Side-chain replacements in a nanobody against alpha-ribazole phosphatase

The target is alpha-ribazole phosphatase from Eubacteriales, possibly one domain of it: MLKLYLIRHGETDLNKPGIFFGNKDVGLNQIGKKQSEELEKAMDNIELDVIISSPLRRCIETAKGIASRKGLVINVFDELREMDFGLWEGYHYDDVARLYPDEWKKGMEDWRSMHPTNGECFKDFYSRVCNAIRTIIESYDGKNVALITHVGCMRVIVSDLLGLKEEGFWNFYFEHGKYSLLEIEEGHCTIRKINCL

The starting binder is a 123-residue nanobody: EVQLVESGGGVVQPGGSLRLSCAASGFSFEYTQNYWYRQAAGIERELIASISTNGKTSYVDSVKGRFTISRDNSENTMYLQMNSLRAEDTGLYYCAAKLGPLVALASDPPQYWGQGTLVTVSS

Computed backbone of the complex, before any changes:
Amino acid sequence: MLKLYLIRHGETDLNKPGIFFGNKDVGLNQIGKKQSEELEKAMDNIELDVIISSPLRRCIETAKGIASRKGLVINVFDELREMDFGLWEGYHYDDVARLYPDEWKKGMEDWRSMHPTNGECFKDFYSRVCNAIRTIIESYDGKNVALITHVGCMRVIVSDLLGLKEEGFWNFYFEHGKYSLLEIEEGHCTIRKINCL
Amino acid sequence: EVQLVESGGGVVQPGGSLRLSCAASGFSFEYTQNYWYRQAAGIERELIASISTNGKTSYVDSVKGRFTISRDNSENTMYLQMNSLRAEDTGLYYCAAKLGPLVALASDPPQYWGQGTLVTVSS
């Protein structure tokens, strides 16, 4: 059995309503740092064998306190970075709609077909995260794993592991600086906790 | 700060009319699915009207032909025109905005609610 503690990174200054934000490499803001400190304390009584993180600063900074308190190294997985929104990055959706109207129209017709210029197609993002979680499950069976990543990645992970496909992406909401516990045994996933401290 | 604020509720006689407004701040209605709900005392909140991002409208049978949902994107405001009001239309009226999936990739949370405005239809 694998115990997987999914963690959404702490808040950043780009976590603003309406702003596309994935690949930009910003660190935690003051609220995010406090969230990370609270998370460290909440996880003191949890045994961890492995810490895995997205390479982005906000995830690394969230993972650092846990890693230090547990005496563990942070294992970086590039495939766990958030969706790359390309030229949409840092813009409000009103601005994206004005600046990239054809791309916007296609995404409004079918969100799974969205493909920001210089960014990722949503389906490729979904596939790479699915492949990453399968690799992690194969490599760390029998371990207690903390996985610090992004809300988009967490939604893909849970949707895939529960067999909900792409539509399941919208069934789950994950809060900054909190953990959710999945138990995985012989291809069966059970959600034990959601948005805990 | 994201808010939805309803207004225009009040007391009217049967057969009368009211126009409800829902003003949004902190996000744009243009790329959202918008809804009016009502809740009578002791009853579950019910969806009564919706308007899509493309302007397509939908109504429950009990209000069809009497109520009209509309949206003014330039004023970031949604409306519910209520005509031929009946006693059973009495209740608390809520607006809601559901972010379309594409917009929801940019926002937290995926849906917003107003506080409600009271409509009383009495003789």

Residues are numbered sequentially along each chain, not by an antibody scheme. All structures are computer models, and every effect on binding is predicted from them rather than measured.

The target site is rich in aromatic and other nonpolar side chains. Its helices supply Tyr93, Trp104, Met108, Trp111 and Trp170, its loops add Phe20, Phe85, Trp88 and Met114, and a strand presents the positively charged Arg8. The starting binder reaches this surface mainly through residues 101 to 108 of its third binding loop, CDR3, helped by Tyr31 in CDR1. Each step modifies the current lead, the best design so far.

Step 1 is p.Asp108Glu + p.Pro110Phe. Against the starting design, this variant wins on predicted affinity. Binder Glu108 keeps the aspartate's salt bridge to target Arg8 and, with its longer reach, adds a hydrogen bond to target Tyr173. Binder Phe110 rests against target Arg155, whereas proline had no lasting contact. Either gain could matter, and both replacements are carried forward.

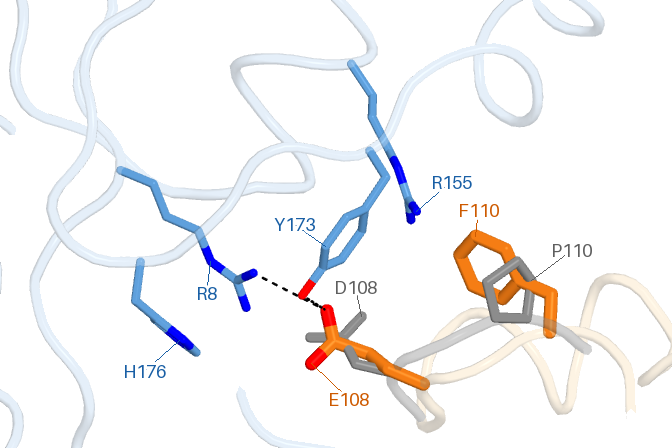
The p.Asp108Glu + p.Pro110Phe replacements, with old side chains gray, new ones orange, and target Arg8, Arg155, Tyr173 and His176 blue. These views use one predicted model apiece and draw its polar contacts as dashes; the text follows the consensus of the predictions, so the two can differ.

Step 2 is p.Leu102Trp + p.Phe110Tyr. The variant's predicted grip on the target loosens. In the current lead, Leu102 sits among target Trp88, Trp104, Gly107, Met108 and Met114. Tryptophan may be too bulky for that pocket, but the variant cannot be placed reliably, so its contacts are unknown.

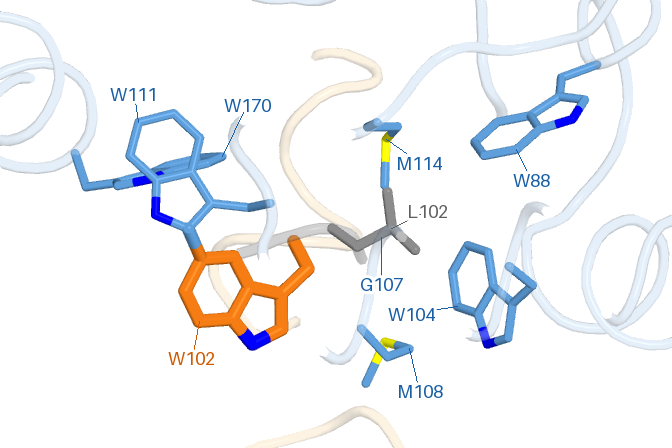
The p.Leu102Trp replacement among target Trp88, Trp104, Met108 and Met114.

With p.Leu105Val + p.Glu108Met in step 3, the modelled complex seems more loosely bound. No dependable arrangement emerges, leaving the old contacts as the only guide. Valine shortens a binder side chain that reached target Phe85, Met114, Phe169 and Trp170, while uncharged methionine cannot form the salt bridge to target Arg8.

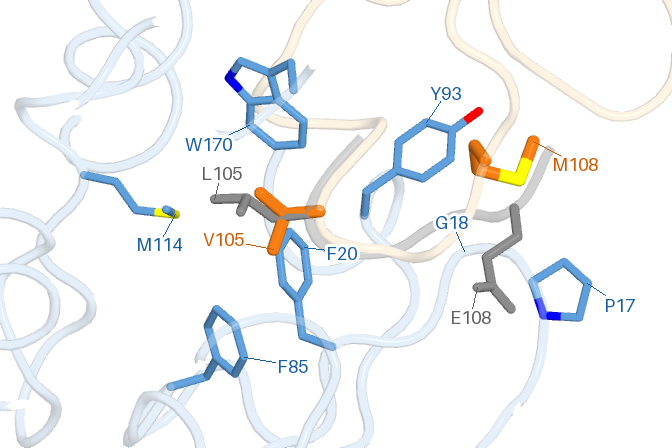
The p.Leu105Val + p.Glu108Met replacements with target Pro17, Phe20, Phe85 and Trp170.

Step 4 is p.Gly100Ser + p.Leu105Phe. Against the current lead, this variant wins on computed affinity. Binder Phe105 retains the leucine's partners and also reaches target Phe20, Trp111 and Phe122, suggesting that a ring fills this aromatic pocket more completely. Binder Ser100 gains a contact with target Met108, so the credit cannot be assigned to one replacement. Both are kept.

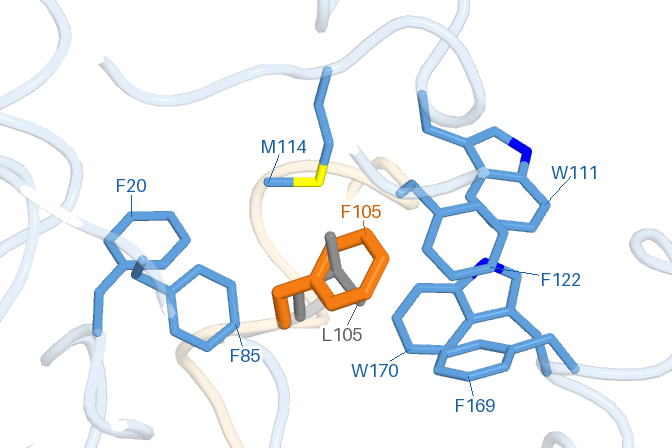
The p.Leu105Phe replacement among target Phe20, Phe85, Trp111, Phe122 and Phe169.

Step 5 is p.Leu102Phe + p.Ala106Tyr. The predicted grip loosens sharply, and the binder's placement becomes uncertain. In the current lead, Ala106 lies close against a target loop, forming backbone-to-backbone hydrogen bonds with its Gly18 and Ile19. A tyrosine may not fit there, and phenylalanine may crowd the pocket around binder position 102.

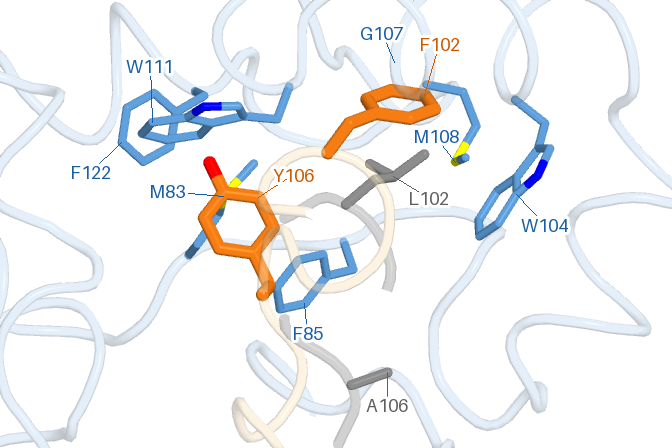
The p.Leu102Phe + p.Ala106Tyr variant laid onto the earlier pose, with target Phe85, Trp104 and Met108.

With p.Pro101Gly + p.Ala104Arg in step 6, the modelled complex seems about as tightly bound. Binder Gly101 only grazes target Trp111 and Trp170, which proline pressed against, while binder Arg104 keeps the alanine's contact with Trp170. Both positions may be tolerant, or the effects may cancel. The current lead stays.

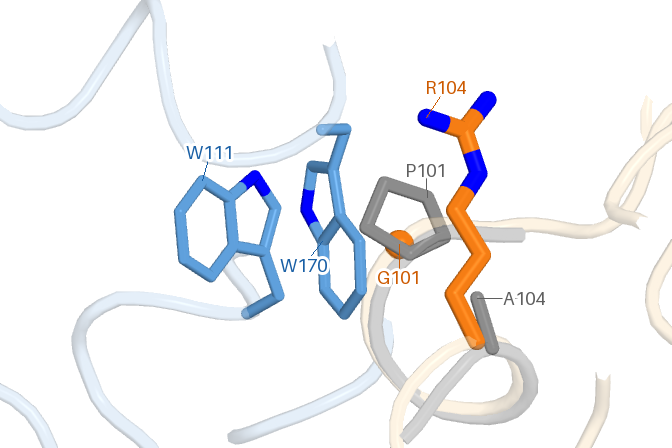
The p.Pro101Gly + p.Ala104Arg replacements beside target Trp111 and Trp170.

Step 7 is p.Ala104Phe + p.Ala106Trp. Against the current lead, this variant loses heavily on predicted affinity, and it docks differently. Binder Trp106 gives up the backbone bonds to target Gly18 and Ile19 and lodges among target Phe85, Phe122 and Phe169, the partners of Phe105 in the lead. Binder residue 104 moves from target Trp170 to Phe20, Tyr93 and Trp104. New hydrophobic contacts apparently do not make up for the disrupted arrangement.

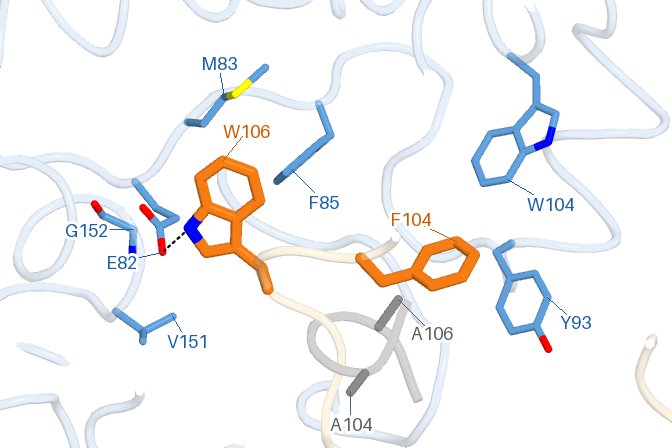
The p.Ala104Phe + p.Ala106Trp replacements near target Phe85, Tyr93 and Trp104, with the old binder laid onto the new pose.

Step 8 is p.Leu102Tyr + p.Val103Ile. The computed grip loosens, and the binder shifts. Its Tyr102 leaves the leucine's pocket for target Trp111 and Trp170, while its Pro101 loses Trp111 and its Ala104 loses Trp170. Binder Ile103 adds target Met108 to the valine's partners, and binder Ser28 gains hydrogen bonds, but these seem not to offset the losses.

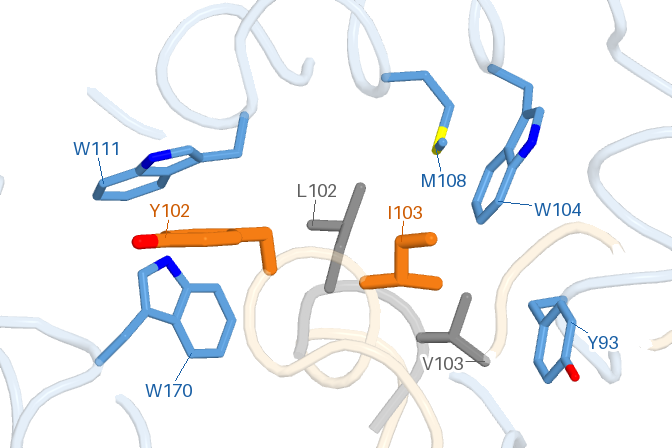
The p.Leu102Tyr + p.Val103Ile replacements near target Trp104, Trp111 and Trp170, with the old binder laid onto the new pose.

With p.Val103Trp + p.Glu108Ile in step 9, the modelled complex seems far more loosely bound. Its geometry is too uncertain to interpret. In the current lead, Val103 nestles against target Tyr93 and Trp104, where tryptophan may lack room, and isoleucine removes the negative charge that paired with target Arg8.

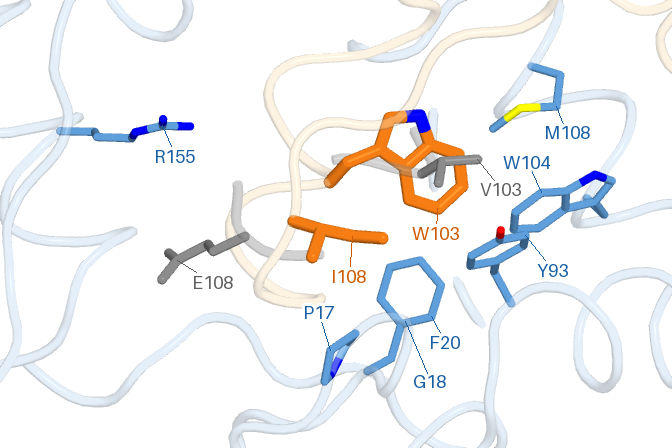
The p.Val103Trp + p.Glu108Ile replacements with target Pro17, Tyr93, Trp104 and Arg155.

Step 10 is p.Val103Asp + p.Phe105Leu. Against the current lead, this variant loses by a wide margin on expected affinity, and no trustworthy placement is found. Aspartate would bring a charge against target Tyr93 and Trp104, where shedding its water is probably costly. Leucine would also surrender the phenylalanine's wider reach in the aromatic pocket.

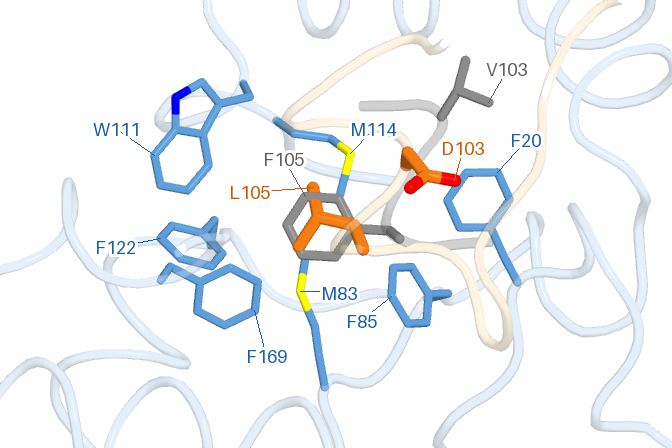
The p.Val103Asp + p.Phe105Leu replacements with target Phe20, Phe85, Trp111 and Phe122.

Step 11 is p.Pro101Thr + p.Leu102Ile. The predicted grip loosens. Both new side chains touch the same target residues as before, and binder Tyr31 and Thr53 even gain contacts, so the contacts do not explain the result. Isoleucine branches closer to the backbone than leucine and may fit less comfortably.

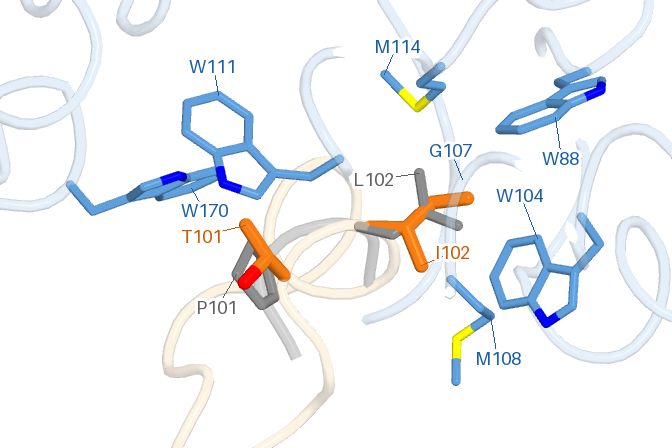
The p.Pro101Thr + p.Leu102Ile replacements among target Trp88, Trp104, Trp111 and Trp170.

With p.Ala104Arg + p.Ser107Asp in step 12, the modelled complex seems roughly as tightly bound. Binder Arg104 gains a hydrogen bond to the backbone of target Trp170 but approaches the like charge of target Arg155. Binder Asp107 merely brushes target Arg8, and binder Glu108 trades its salt bridge for a hydrogen bond to the backbone of target Gly18. Gains and losses plausibly balance, and neither replacement is kept.

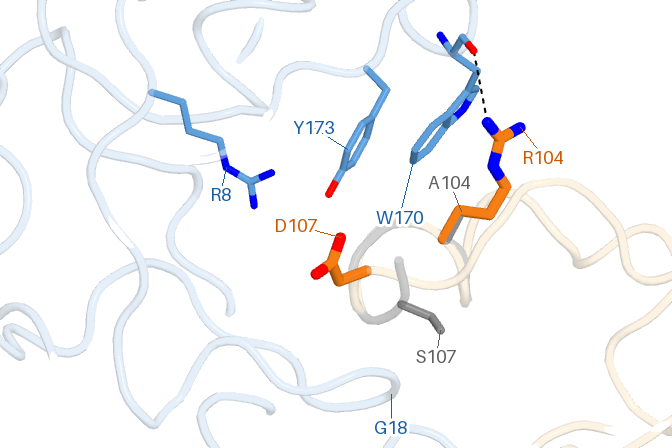
The p.Ala104Arg + p.Ser107Asp replacements with target Arg8, Gly18, Trp170 and Tyr173.

Step 13 is p.Leu102Asn + p.Phe105Glu. Against the current lead, this variant loses heavily on predicted affinity. Its position on the target is unresolved, but the chemistry suggests a cause. Two binder side chains that filled pockets lined with aromatic rings and methionine have become polar, one of them charged, and such groups generally prefer water.

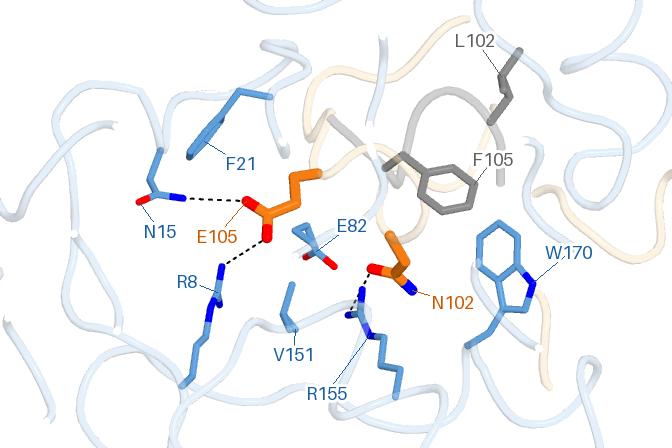
The p.Leu102Asn + p.Phe105Glu replacements with target Arg8, Phe21, Arg155 and Trp170.

Step 14 is p.Leu99Pro + p.Pro101Arg. The predicted grip tightens greatly. Local contacts say little about why: binder residue 99 has no stable partner before or after, and Arg101 lies against target Trp111 and Trp170 as proline did. Elsewhere, binder Ser28 gains hydrogen bonds to target Asp94 and binder Tyr31 reaches target Ala97, while binder Ser100 and Ala106 lose some contacts. Moving the proline may reshape CDR3, and arginine's positive charge may interact favorably with the tryptophan rings. Both replacements enter the current lead.

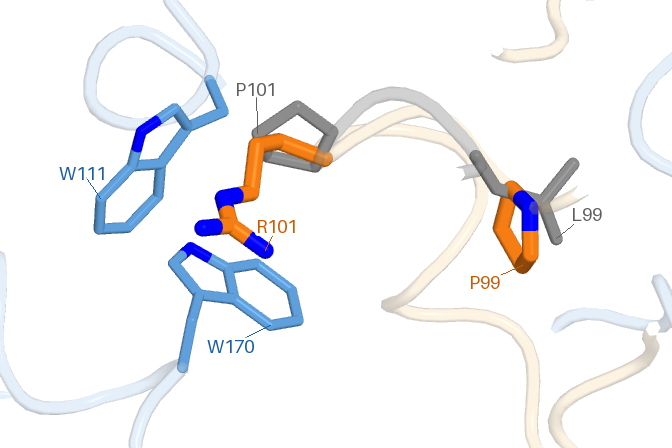
The p.Leu99Pro + p.Pro101Arg replacements with target Trp111 and Trp170.

With p.Phe27Val + p.Ser100Met in step 15, the modelled complex seems much more loosely bound. Binder Met100 meets target Met108 more fully than serine did, and binder Phe27 had only skimmed target Tyr93 and Asp94. The cost may be indirect, perhaps because Phe27 supports the shape of CDR1. In that loop, Ser28 moves its backbone bond from target Asp94 to Tyr93, and binder Tyr31 loses target Ala97.

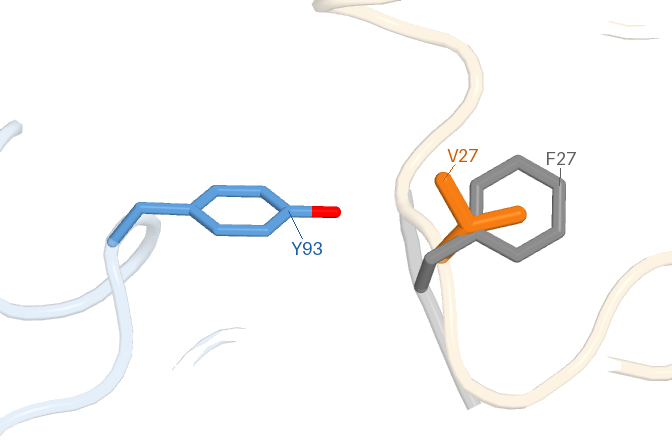
The p.Phe27Val replacement near target Tyr93, with the old binder laid onto the new pose.

Step 16 is p.Arg101Pro + p.Ser107Asp. Against the current lead, this variant loses by a large margin on computed affinity. In the lead, Ser107 now hydrogen-bonds to the backbones of target Leu14 and Ile19 and touches target Asn15 and Phe21. Aspartate exchanges that network for contact with target Gly18. Binder Pro101 still meets both tryptophans but lacks arginine's charge, so either replacement could be responsible.

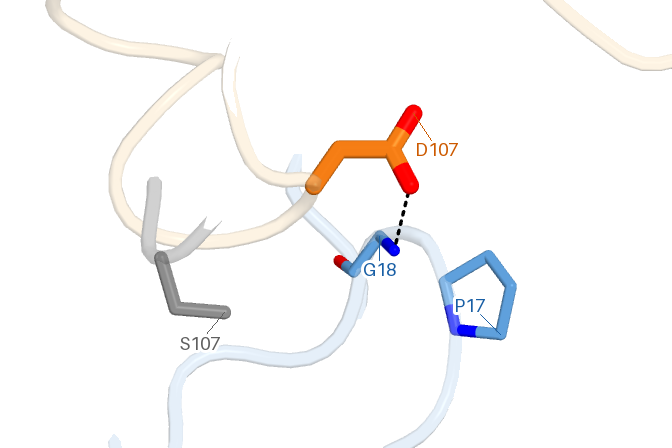
The p.Ser107Asp replacement near target Pro17 and Gly18, with the old binder laid onto the new pose.

Step 17 is p.Leu102Ile + p.Ser107Met. The expected grip loosens. Binder Ile102 again keeps the leucine's neighbors, but Met107 rests on target Pro17 without the serine's hydrogen bonds, and binder Glu108 loses target Asn15 and Lys16. A long nonpolar side chain probably cannot tuck into this target loop as serine does.

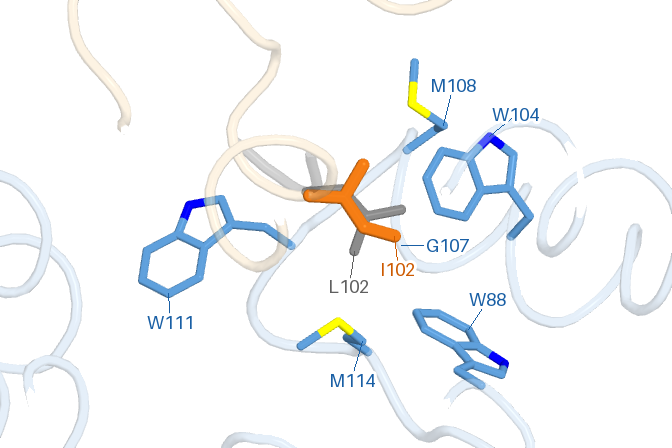
The p.Leu102Ile replacement among target Trp88, Trp104, Met108 and Met114.

With p.Tyr31Phe + p.Ser107Asn in step 18, the modelled complex seems more loosely bound. Binder Phe31 preserves the tyrosine's contacts with target Tyr93, Ala97, Trp104 and Met108. Binder Asn107 swaps the serine's network for contact with target Lys16, and binder Glu108 loses its salt bridge to target Arg8. This points toward position 107, although the missing tyrosine hydroxyl may also count.

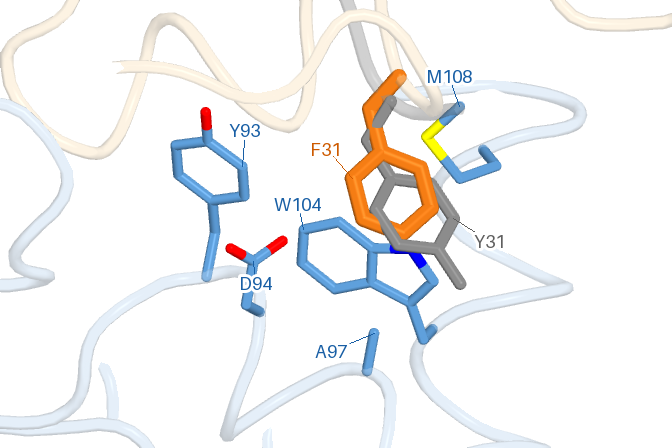
The p.Tyr31Phe replacement beside target Tyr93, Ala97, Trp104 and Met108.

The best design overall is the step 14 variant, which carries p.Leu99Pro + p.Gly100Ser + p.Pro101Arg + p.Leu105Phe + p.Asp108Glu + p.Pro110Phe. It is predicted to bind far better than the start, and its interface is modelled with moderate confidence.

Its sequence is: EVQLVESGGGVVQPGGSLRLSCAASGFSFEYTQNYWYRQAAGIERELIASISTNGKTSYVDSVKGRFTISRDNSENTMYLQMNSLRAEDTGLYYCAAKPSRLVAFASEPFQYWGQGTLVTVSS

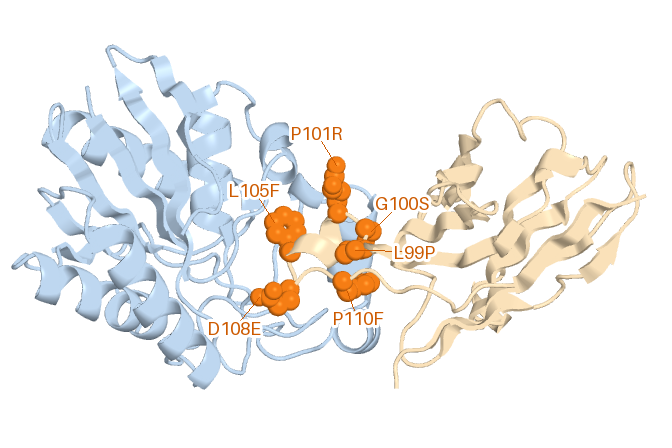
The whole final complex, with the target pale blue, the binder pale orange, and side chains that differ from the start as orange spheres.

Because the replacements come in pairs, preferences at single positions remain inferences. The predictions favor a binder with a closely fitted hydrophobic center in CDR3: Leu102 in the pocket by target Trp88 and Trp104, a compact Val103 against target Tyr93, and an aromatic Phe105 among the target's phenylalanines. Around that center they favor binder Arg101 against target Trp111 and Trp170, together with binder Pro99. They also favor small Ala106 and Ser107 along the target loop containing Ile19, and an acidic Glu108 facing target Arg8. In CDR1, Ser28 and Tyr31 add contacts with the target's helices.

Binder position 104 appears to tolerate arginine. The predictions disfavor polar or charged side chains in the hydrophobic center, rings at binder positions 102, 103 and 106, and nonpolar residues at 108. Every variant that gives up Leu102, even for isoleucine, is predicted to bind less well, so this target seems to want a matching shape as well as a nonpolar surface.